The target was the acetyl-CoA carboxylase biotin carboxyl carrier protein subunit from Micrococcales.

Target sequence: LRPLSRRGRMQRRLAERERASGPSQPEGRAPMPGSIVAVHVADGDVVHAGDPLVSIEAMKMEHPVLAPHDGTVHLLVALGDQVRRDQPVARVSEQETA

Starting antibody Fv, numbered sequentially along each chain: VH: QVQLQESGAELVRPGASVKLSCKASGYTSTNYFINWVKQRPGQGLEWIGNIYTRDGRTNYNQKFKDKATLTVDKSSNTAYIQLSSPTSEDSAVYYCTRNDSGVQYWGQGTTLTVSA VL: DIQLTQSPALMSASPGEKVTMTCSASSSVENIYWYQQKPRSSPKPWIYLTSRLASGVPARFSGSGSGTSYSLTISSMEAEDAATYYCQQTSDGPWTFGGGTKLELK

Co-folded model of the target and the binder:
Amino acid sequence: LRPLSRRGRMQRRLAERERASGPSQPEGRAPMPGSIVAVHVADGDVVHAGDPLVSIEAMKMEHPVLAPHDGTVHLLVALGDQVRRDQPVARVSEQETA
Amino acid sequence: QVQLQESGAELVRPGASVKLSCKASGYTSTNYFINWVKQRPGQGLEWIGNIYTRDGRTNYNQKFKDKATLTVDKSSNTAYIQLSSPTSEDSAVYYCTRNDSGVQYWGQGTTLTVSA
Amino acid sequence: DIQLTQSPALMSASPGEKVTMTCSASSSVENIYWYQQKPRSSPKPWIYLTSRLASGVPARFSGSGSGTSYSLTISSMEAEDAATYYCQQTSDGPWTFGGGTKLELK
């Protein structure tokens, strides 16, 4: 298991491969089970790739989940929620028309 | 706790540019979006746009793109909305809002009156 | 733009009555947010992420819905619940609000 890092390279590659599996928009996913201890964005915010979305606490460490690409955030979790490995925590849609 | 203090009521003539402010305080993260919302008397609420304090990037409702300019001064934790060429249609209460870990905060609102 | 239509625009309820108001979206949204506004006051966050109560909101309030159809329910009306309620979507830009439901006592 590789924790989410500042580089985020592994996570980006996995997200790119998963986009072919079904959903029209990539998701930020929990890299491990834990609790949501920070929410860095609000539903509907427009983020850039690599912007932090939420932080998960596991084993006394905080692990950020980063935006896989630019787009609009759709939060699927809230502060205090328990999440499992690979659980979607936010969806980031690529198309933004104002 | 987060507090948003908006500038005081303004009375301006048409065409005289006006700048409203929203000062944030409290023990919270320093990188967040400030949203601006317009409410005309007897009307509902309209989202104008937002600005990210980390890098100053903005998102505008296209209806307001040529009317409003959003800026931020991070050293004073103050966000601004500047309204160009105001008309009577711009008379409204302007709110700033901010989210911090799922809690949404609203300023008290600034009433802008544009006299003809 | 996603249009939100709130129904009814105006309603009355006696103390103790169950109140339900709706918010209908012109296309599917992920979540609806609800705000309570009293005269001369800013809107107050009331329900976020469709069904979660903001801090300090009494447990008699609930929110539900999905897709294009959402509702706010008060299980037993109280006098302080008289206010205007707005719904909001943030799923697609520009973010939009409904026109409001004014809830009056009696």

Every structure described here, and every gain, loss or tie, was estimated by computation rather than measured.

The first round made the mutation light E30D in CDR-L1, where the glutamate lay against target H74 and formed a salt bridge with target R91. The variant came out level with the starting design in the prediction. The aspartate hydrogen bonded to H74 but no longer paired with R91. Aspartate carries the same charge on a side chain one carbon shorter, so it probably traded the more distant partner for a new bond to the histidine, with little net effect. The starting design remained the working design.

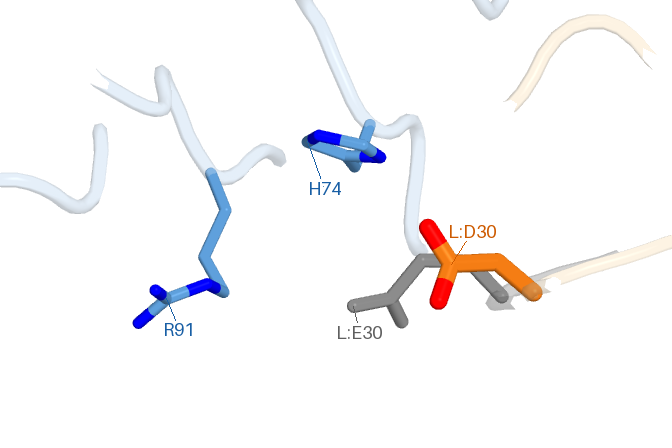
Light E30D beside target H74 and R91, with the old side chain in gray, the new one in orange and the target's residues in blue, as in all the close-ups. Dashes in these pictures mark polar contacts in a single prediction; the text counts only contacts that most of the models share.

Next came light G93F, which put an aromatic ring on a CDR-L3 position that had no lasting contact with the target. The prediction placed it neither ahead nor behind. The phenylalanine found no regular partner either. Elsewhere, heavy F33 gained contact with target V46 and heavy R54 formed a salt bridge with target D51, but these brought no overall advantage. A large hydrophobic group presumably has little to offer unless it finds a surface to cover, and the glycine was kept.

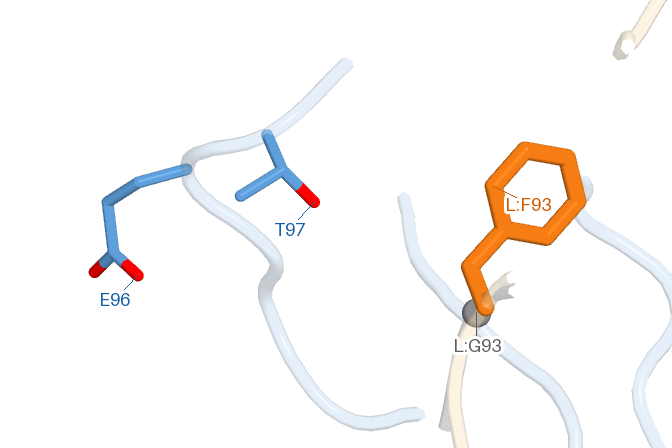
Light G93F, shown with target E96 and T97.

Heavy Q104P changed a CDR-H3 glutamine that also made no consistent contact with the target. This round, too, ended level in the prediction. The proline stayed out of the interface, and the restriction it places on the backbone apparently neither helped nor disturbed the loop. The mutation was not carried forward.

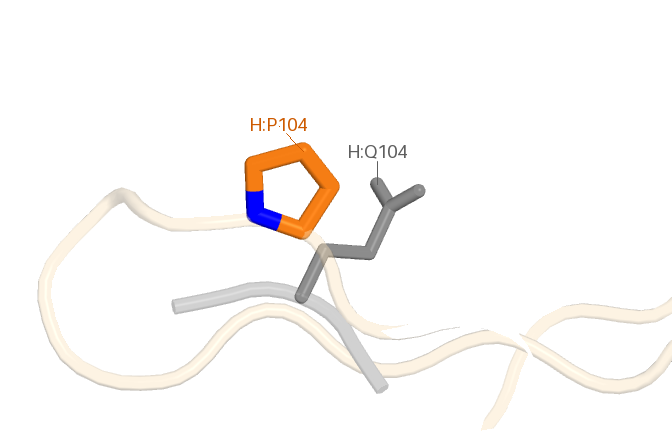
Heavy Q104P, with no target residue near enough to be drawn.

In CDR-H1, heavy F33L replaced a phenylalanine that rested against D45, on a strand of the target. The leucine variant came out behind in the prediction. Its complex could not be modelled with confidence, so there were no dependable new contacts to read. Leucine is still hydrophobic, but it is shorter and branched, and it may have been unable to cover the strand as a flat ring did. F33 stayed in the working design.

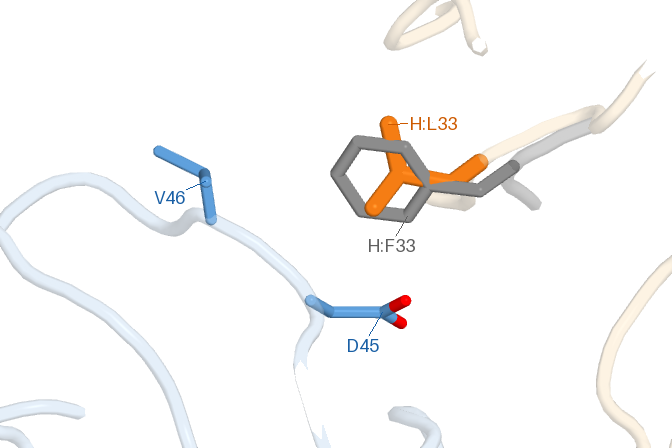
Heavy F33L next to target D45 and V46.

The following round tested light T90Y in CDR-L3. The threonine hydrogen bonded to both the side chain and the backbone of D43, in a target loop. With tyrosine there, the design fell behind in the prediction and was set aside. No reliable binding arrangement emerged. Tyrosine also has a hydroxyl, but holds it at the far end of a ring, so it probably could not reproduce the close approach of threonine and may have crowded the loop.

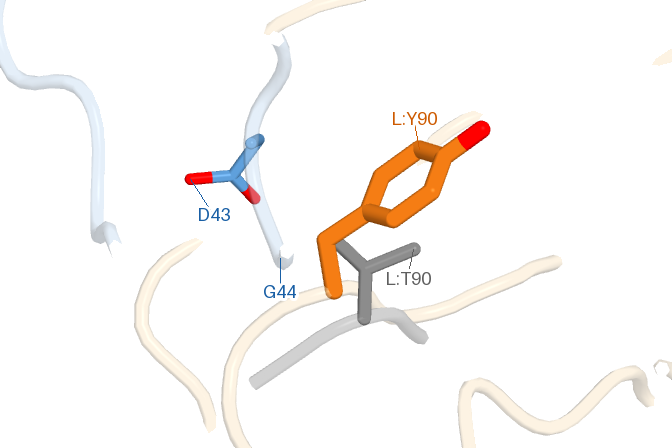
Light T90Y laid onto the earlier design's pose, near target D43 and G44.

Light T90F exchanged the same threonine, with its hydrogen bonds to target D43, for phenylalanine. It likewise came out behind the working design in the prediction, and its placement on the target was uncertain. Phenylalanine offers no side-chain hydrogen bond at all. Since rings with and without a hydroxyl had both fared poorly, the position seemed to call for a small polar residue, and the threonine was retained.

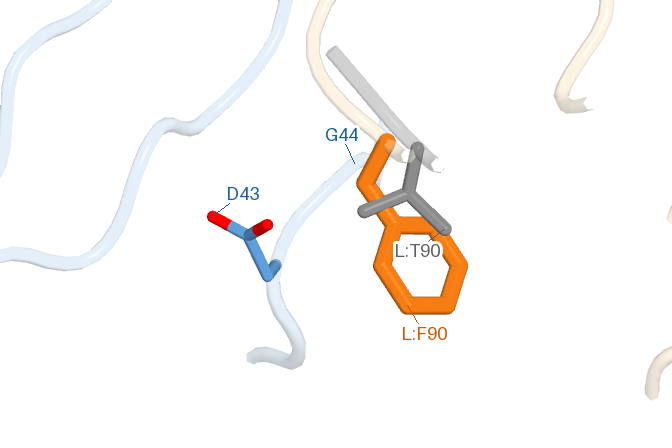
Light T90F superimposed on the earlier design's pose, with target D43 and G44.

Heavy R57Y altered a CDR-H2 arginine that hydrogen bonded to the backbone of target V46, lay against target H48 and formed a salt bridge with target D51. The prediction put this variant behind, and it was dropped. The modelling did not settle on a trustworthy complex. Tyrosine removed the charge and put a rigid, largely nonpolar ring where a flexible polar side chain had been. Either change could have mattered, and this round did not separate them.

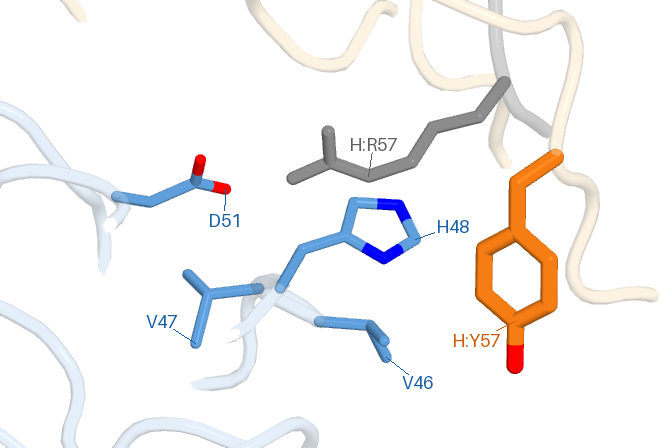
Heavy R57Y among target V46, V47, H48 and D51.

Heavy R57I put isoleucine in place of that arginine, which bridged target V46, H48 and D51. This mutation also left the design behind in the prediction, again without a credible pose. Isoleucine is branched close to the backbone and cannot hydrogen bond through its side chain. Together with the tyrosine result, it suggested that bulky hydrophobic groups were a poor match for this polar patch, at least in the starting design. R57 was kept.

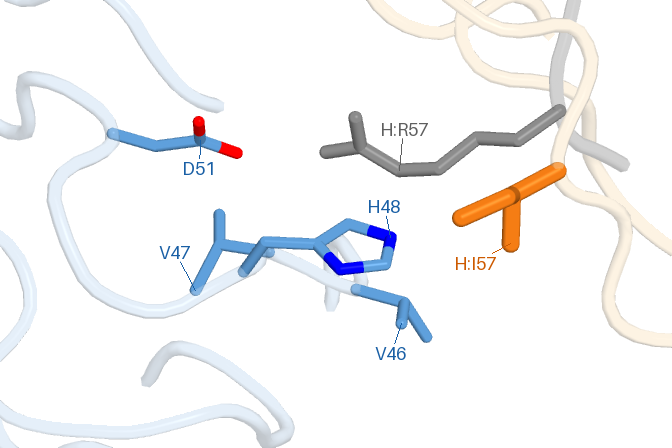
Heavy R57I, drawn with target V46, V47, H48 and D51.

Heavy F33Y added a hydroxyl to the CDR-H1 ring that rested on target D45. The variant came out far ahead in the prediction. The tyrosine kept the contact with D45, also lay against target V46, and hydrogen bonded to the V46 backbone. Nearby, heavy R57 gained a hydrogen bond to target H48. The likely explanation was that tyrosine preserved the flat surface that leucine had lacked while also satisfying an exposed backbone group on the strand. Such a bond is directional and could have helped hold the neighbouring contacts in place. The variant became the working design.

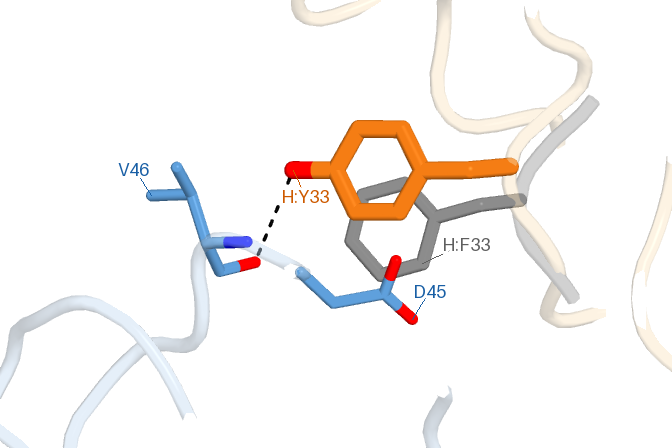
Heavy F33Y alongside target D45 and V46.

On that background, heavy S101N lengthened a CDR-H3 serine that only grazed target V39 and L79. Asparagine moved the design ahead in the prediction. It hydrogen bonded to the backbone of V39, on a strand, and sat against L79, in a nearby loop. The longer side chain probably closed a gap that serine could not span. Although both target residues are hydrophobic, the valine's backbone still offered a polar partner for an amide. The working design now carried heavy F33Y/S101N.

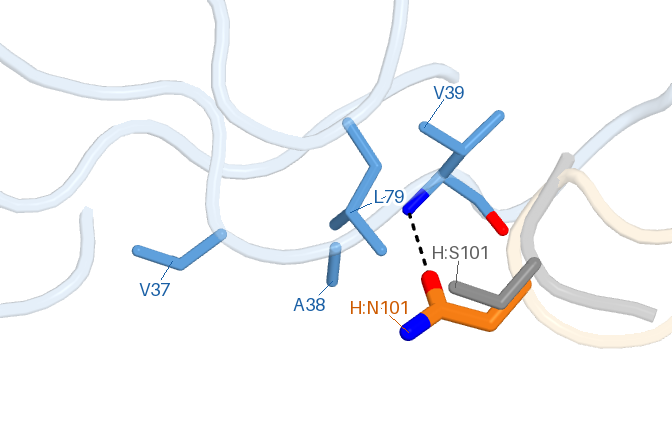
Heavy S101N with target V37, A38, V39 and L79.

In CDR-L2, light R52T replaced an arginine that lay against target A78 and formed a salt bridge with target D81. In the prediction this variant came out far behind. The threonine made no lasting contact with the target, and the antibody shifted its position. Being short and uncharged, threonine could replace neither the reach nor the charge of arginine. The shift suggested that R52 helped fix the orientation of the whole Fv, and it stayed in the working design.

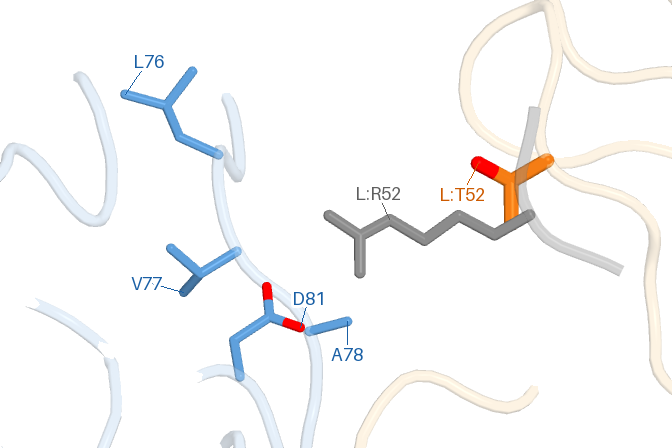
Light R52T near target L76, V77, A78 and D81.

The next mutation was light Y33H in CDR-L1, where the tyrosine both hydrogen bonded to target D43 and lay against it. The histidine variant came out ahead in the prediction. It made the same kinds of contact with D43, so the contacts alone did not explain the gain. A smaller ring with a nitrogen donor may simply have fitted better beside the carboxylate. Light Y33H joined heavy F33Y/S101N in the working design.

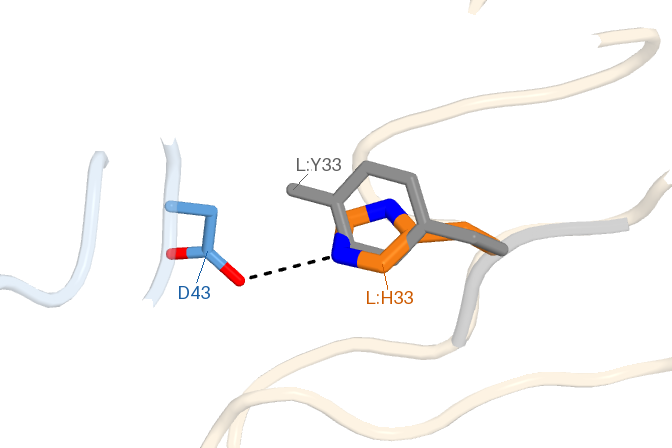
Light Y33H beside target D43.

Light T90H then placed a histidine at the CDR-L3 threonine, which in the working design still hydrogen bonded to target D43. The result was far behind in the prediction, and no convincing complex was obtained. Histidine can donate a hydrogen bond, and it had suited light position 33 next to the same aspartate. At position 90, however, it fared poorly, as tyrosine and phenylalanine had, which pointed to a lack of room or the wrong geometry for a ring. The threonine was left in place.

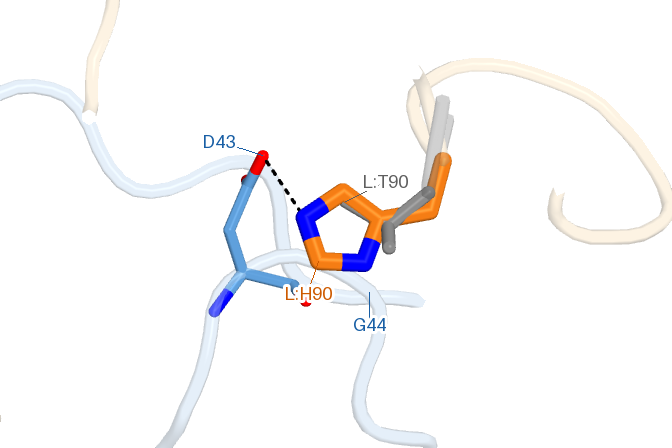
Light T90H, shown with target D43 and G44.

Light H33M swapped the recently introduced histidine, which touched and hydrogen bonded to target D43, for methionine. The prediction had it behind the working design. Methionine made no consistent contact with the target. Tyrosine and histidine each presented a donor on a rigid ring, whereas this flexible, nonpolar side chain presumably had little to offer a carboxylate. Light H33 was retained.

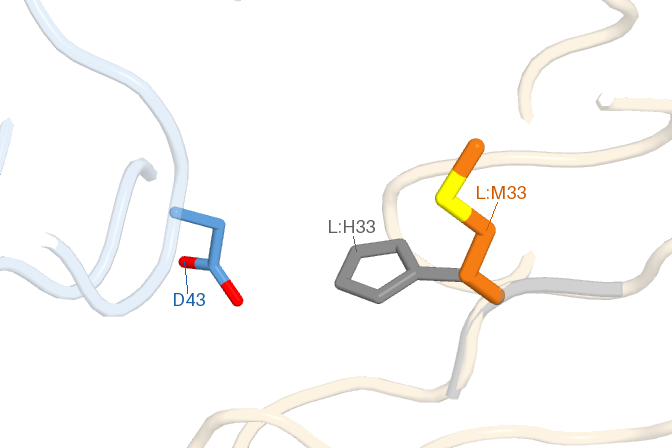
Light H33M next to target D43.

Heavy R57N revisited the CDR-H2 arginine, which by then hydrogen bonded to target H48 and the backbone of target V46, lay against H48 and paired with target D51. The variant came out about level in the prediction. Asparagine kept none of those interactions steadily, so the contacts did not account for the tie. A small polar residue may have been easier to accommodate than tyrosine or isoleucine. Alternatively, the mutations adopted since those rounds, especially heavy F33Y with its own bond to V46, may have made the arginine less necessary. The working design kept R57.

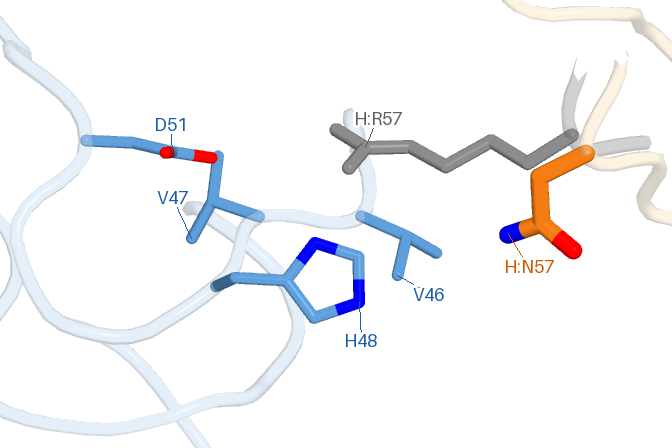
Heavy R57N among target V46, V47, H48 and D51.

Light S91G removed the side chain of a CDR-L3 serine that only brushed target T72 and H74. Neither design came out clearly ahead of the other in the prediction. The glycine remained in faint contact with H74, and elsewhere light Y48 came to rest against target A78. The serine had probably contributed little, and the mutation was not adopted.

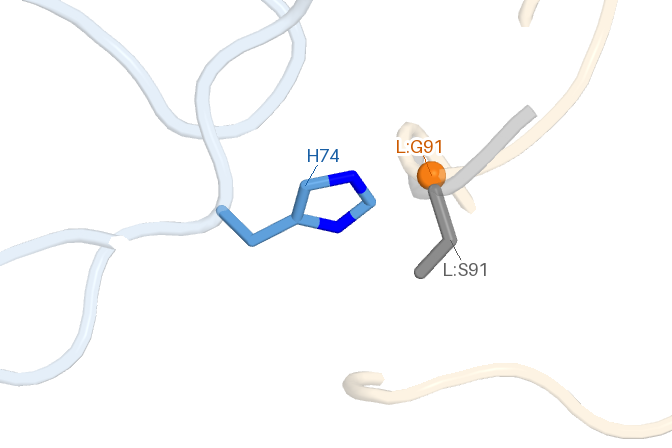
Light S91G near target H74.

The best design overall combined heavy F33Y/S101N with light Y33H. It came out far ahead of the starting design in the prediction, and its interface was modelled with confidence.

Final design: VH: QVQLQESGAELVRPGASVKLSCKASGYTSTNYYINWVKQRPGQGLEWIGNIYTRDGRTNYNQKFKDKATLTVDKSSNTAYIQLSSPTSEDSAVYYCTRNDNGVQYWGQGTTLTVSA VL: DIQLTQSPALMSASPGEKVTMTCSASSSVENIHWYQQKPRSSPKPWIYLTSRLASGVPARFSGSGSGTSYSLTISSMEAEDAATYYCQQTSDGPWTFGGGTKLELK

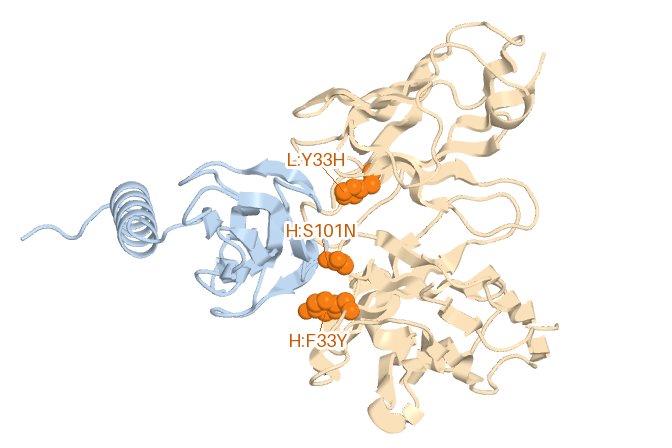
The whole final complex, with the target in pale blue, the binder in pale orange and the side chains that differ from the start as orange spheres.

Against this target, the predictions favored polar side chains sized to reach exposed backbone and acidic residues. Heavy position 33 did best with tyrosine, whose ring covered target D45 and V46 while it bonded to the V46 backbone. Heavy position 101 preferred asparagine to serine for reaching the backbone of target V39 and touching L79. Target D43 was best served by a ring with a donor at light position 33, histidine more than tyrosine, together with the small threonine at light position 90. Light position 52 favored a long, positive arginine directed at target D81.

Heavy R57 linked target V46, H48 and D51, though asparagine was tolerated in the improved design, and light position 30 accepted either acidic residue near target H74. Heavy N99 on target A42, light L49 on target D43 and L75, and light W95 on target G44 completed the modelled interface but were never varied. The predictions disfavored rings at light 90, methionine at light 33, threonine at light 52, leucine at heavy 33 and, in the starting design, bulky hydrophobic residues at heavy 57. Mutations that neither removed nor made a firm contact at their own position brought no predicted gain.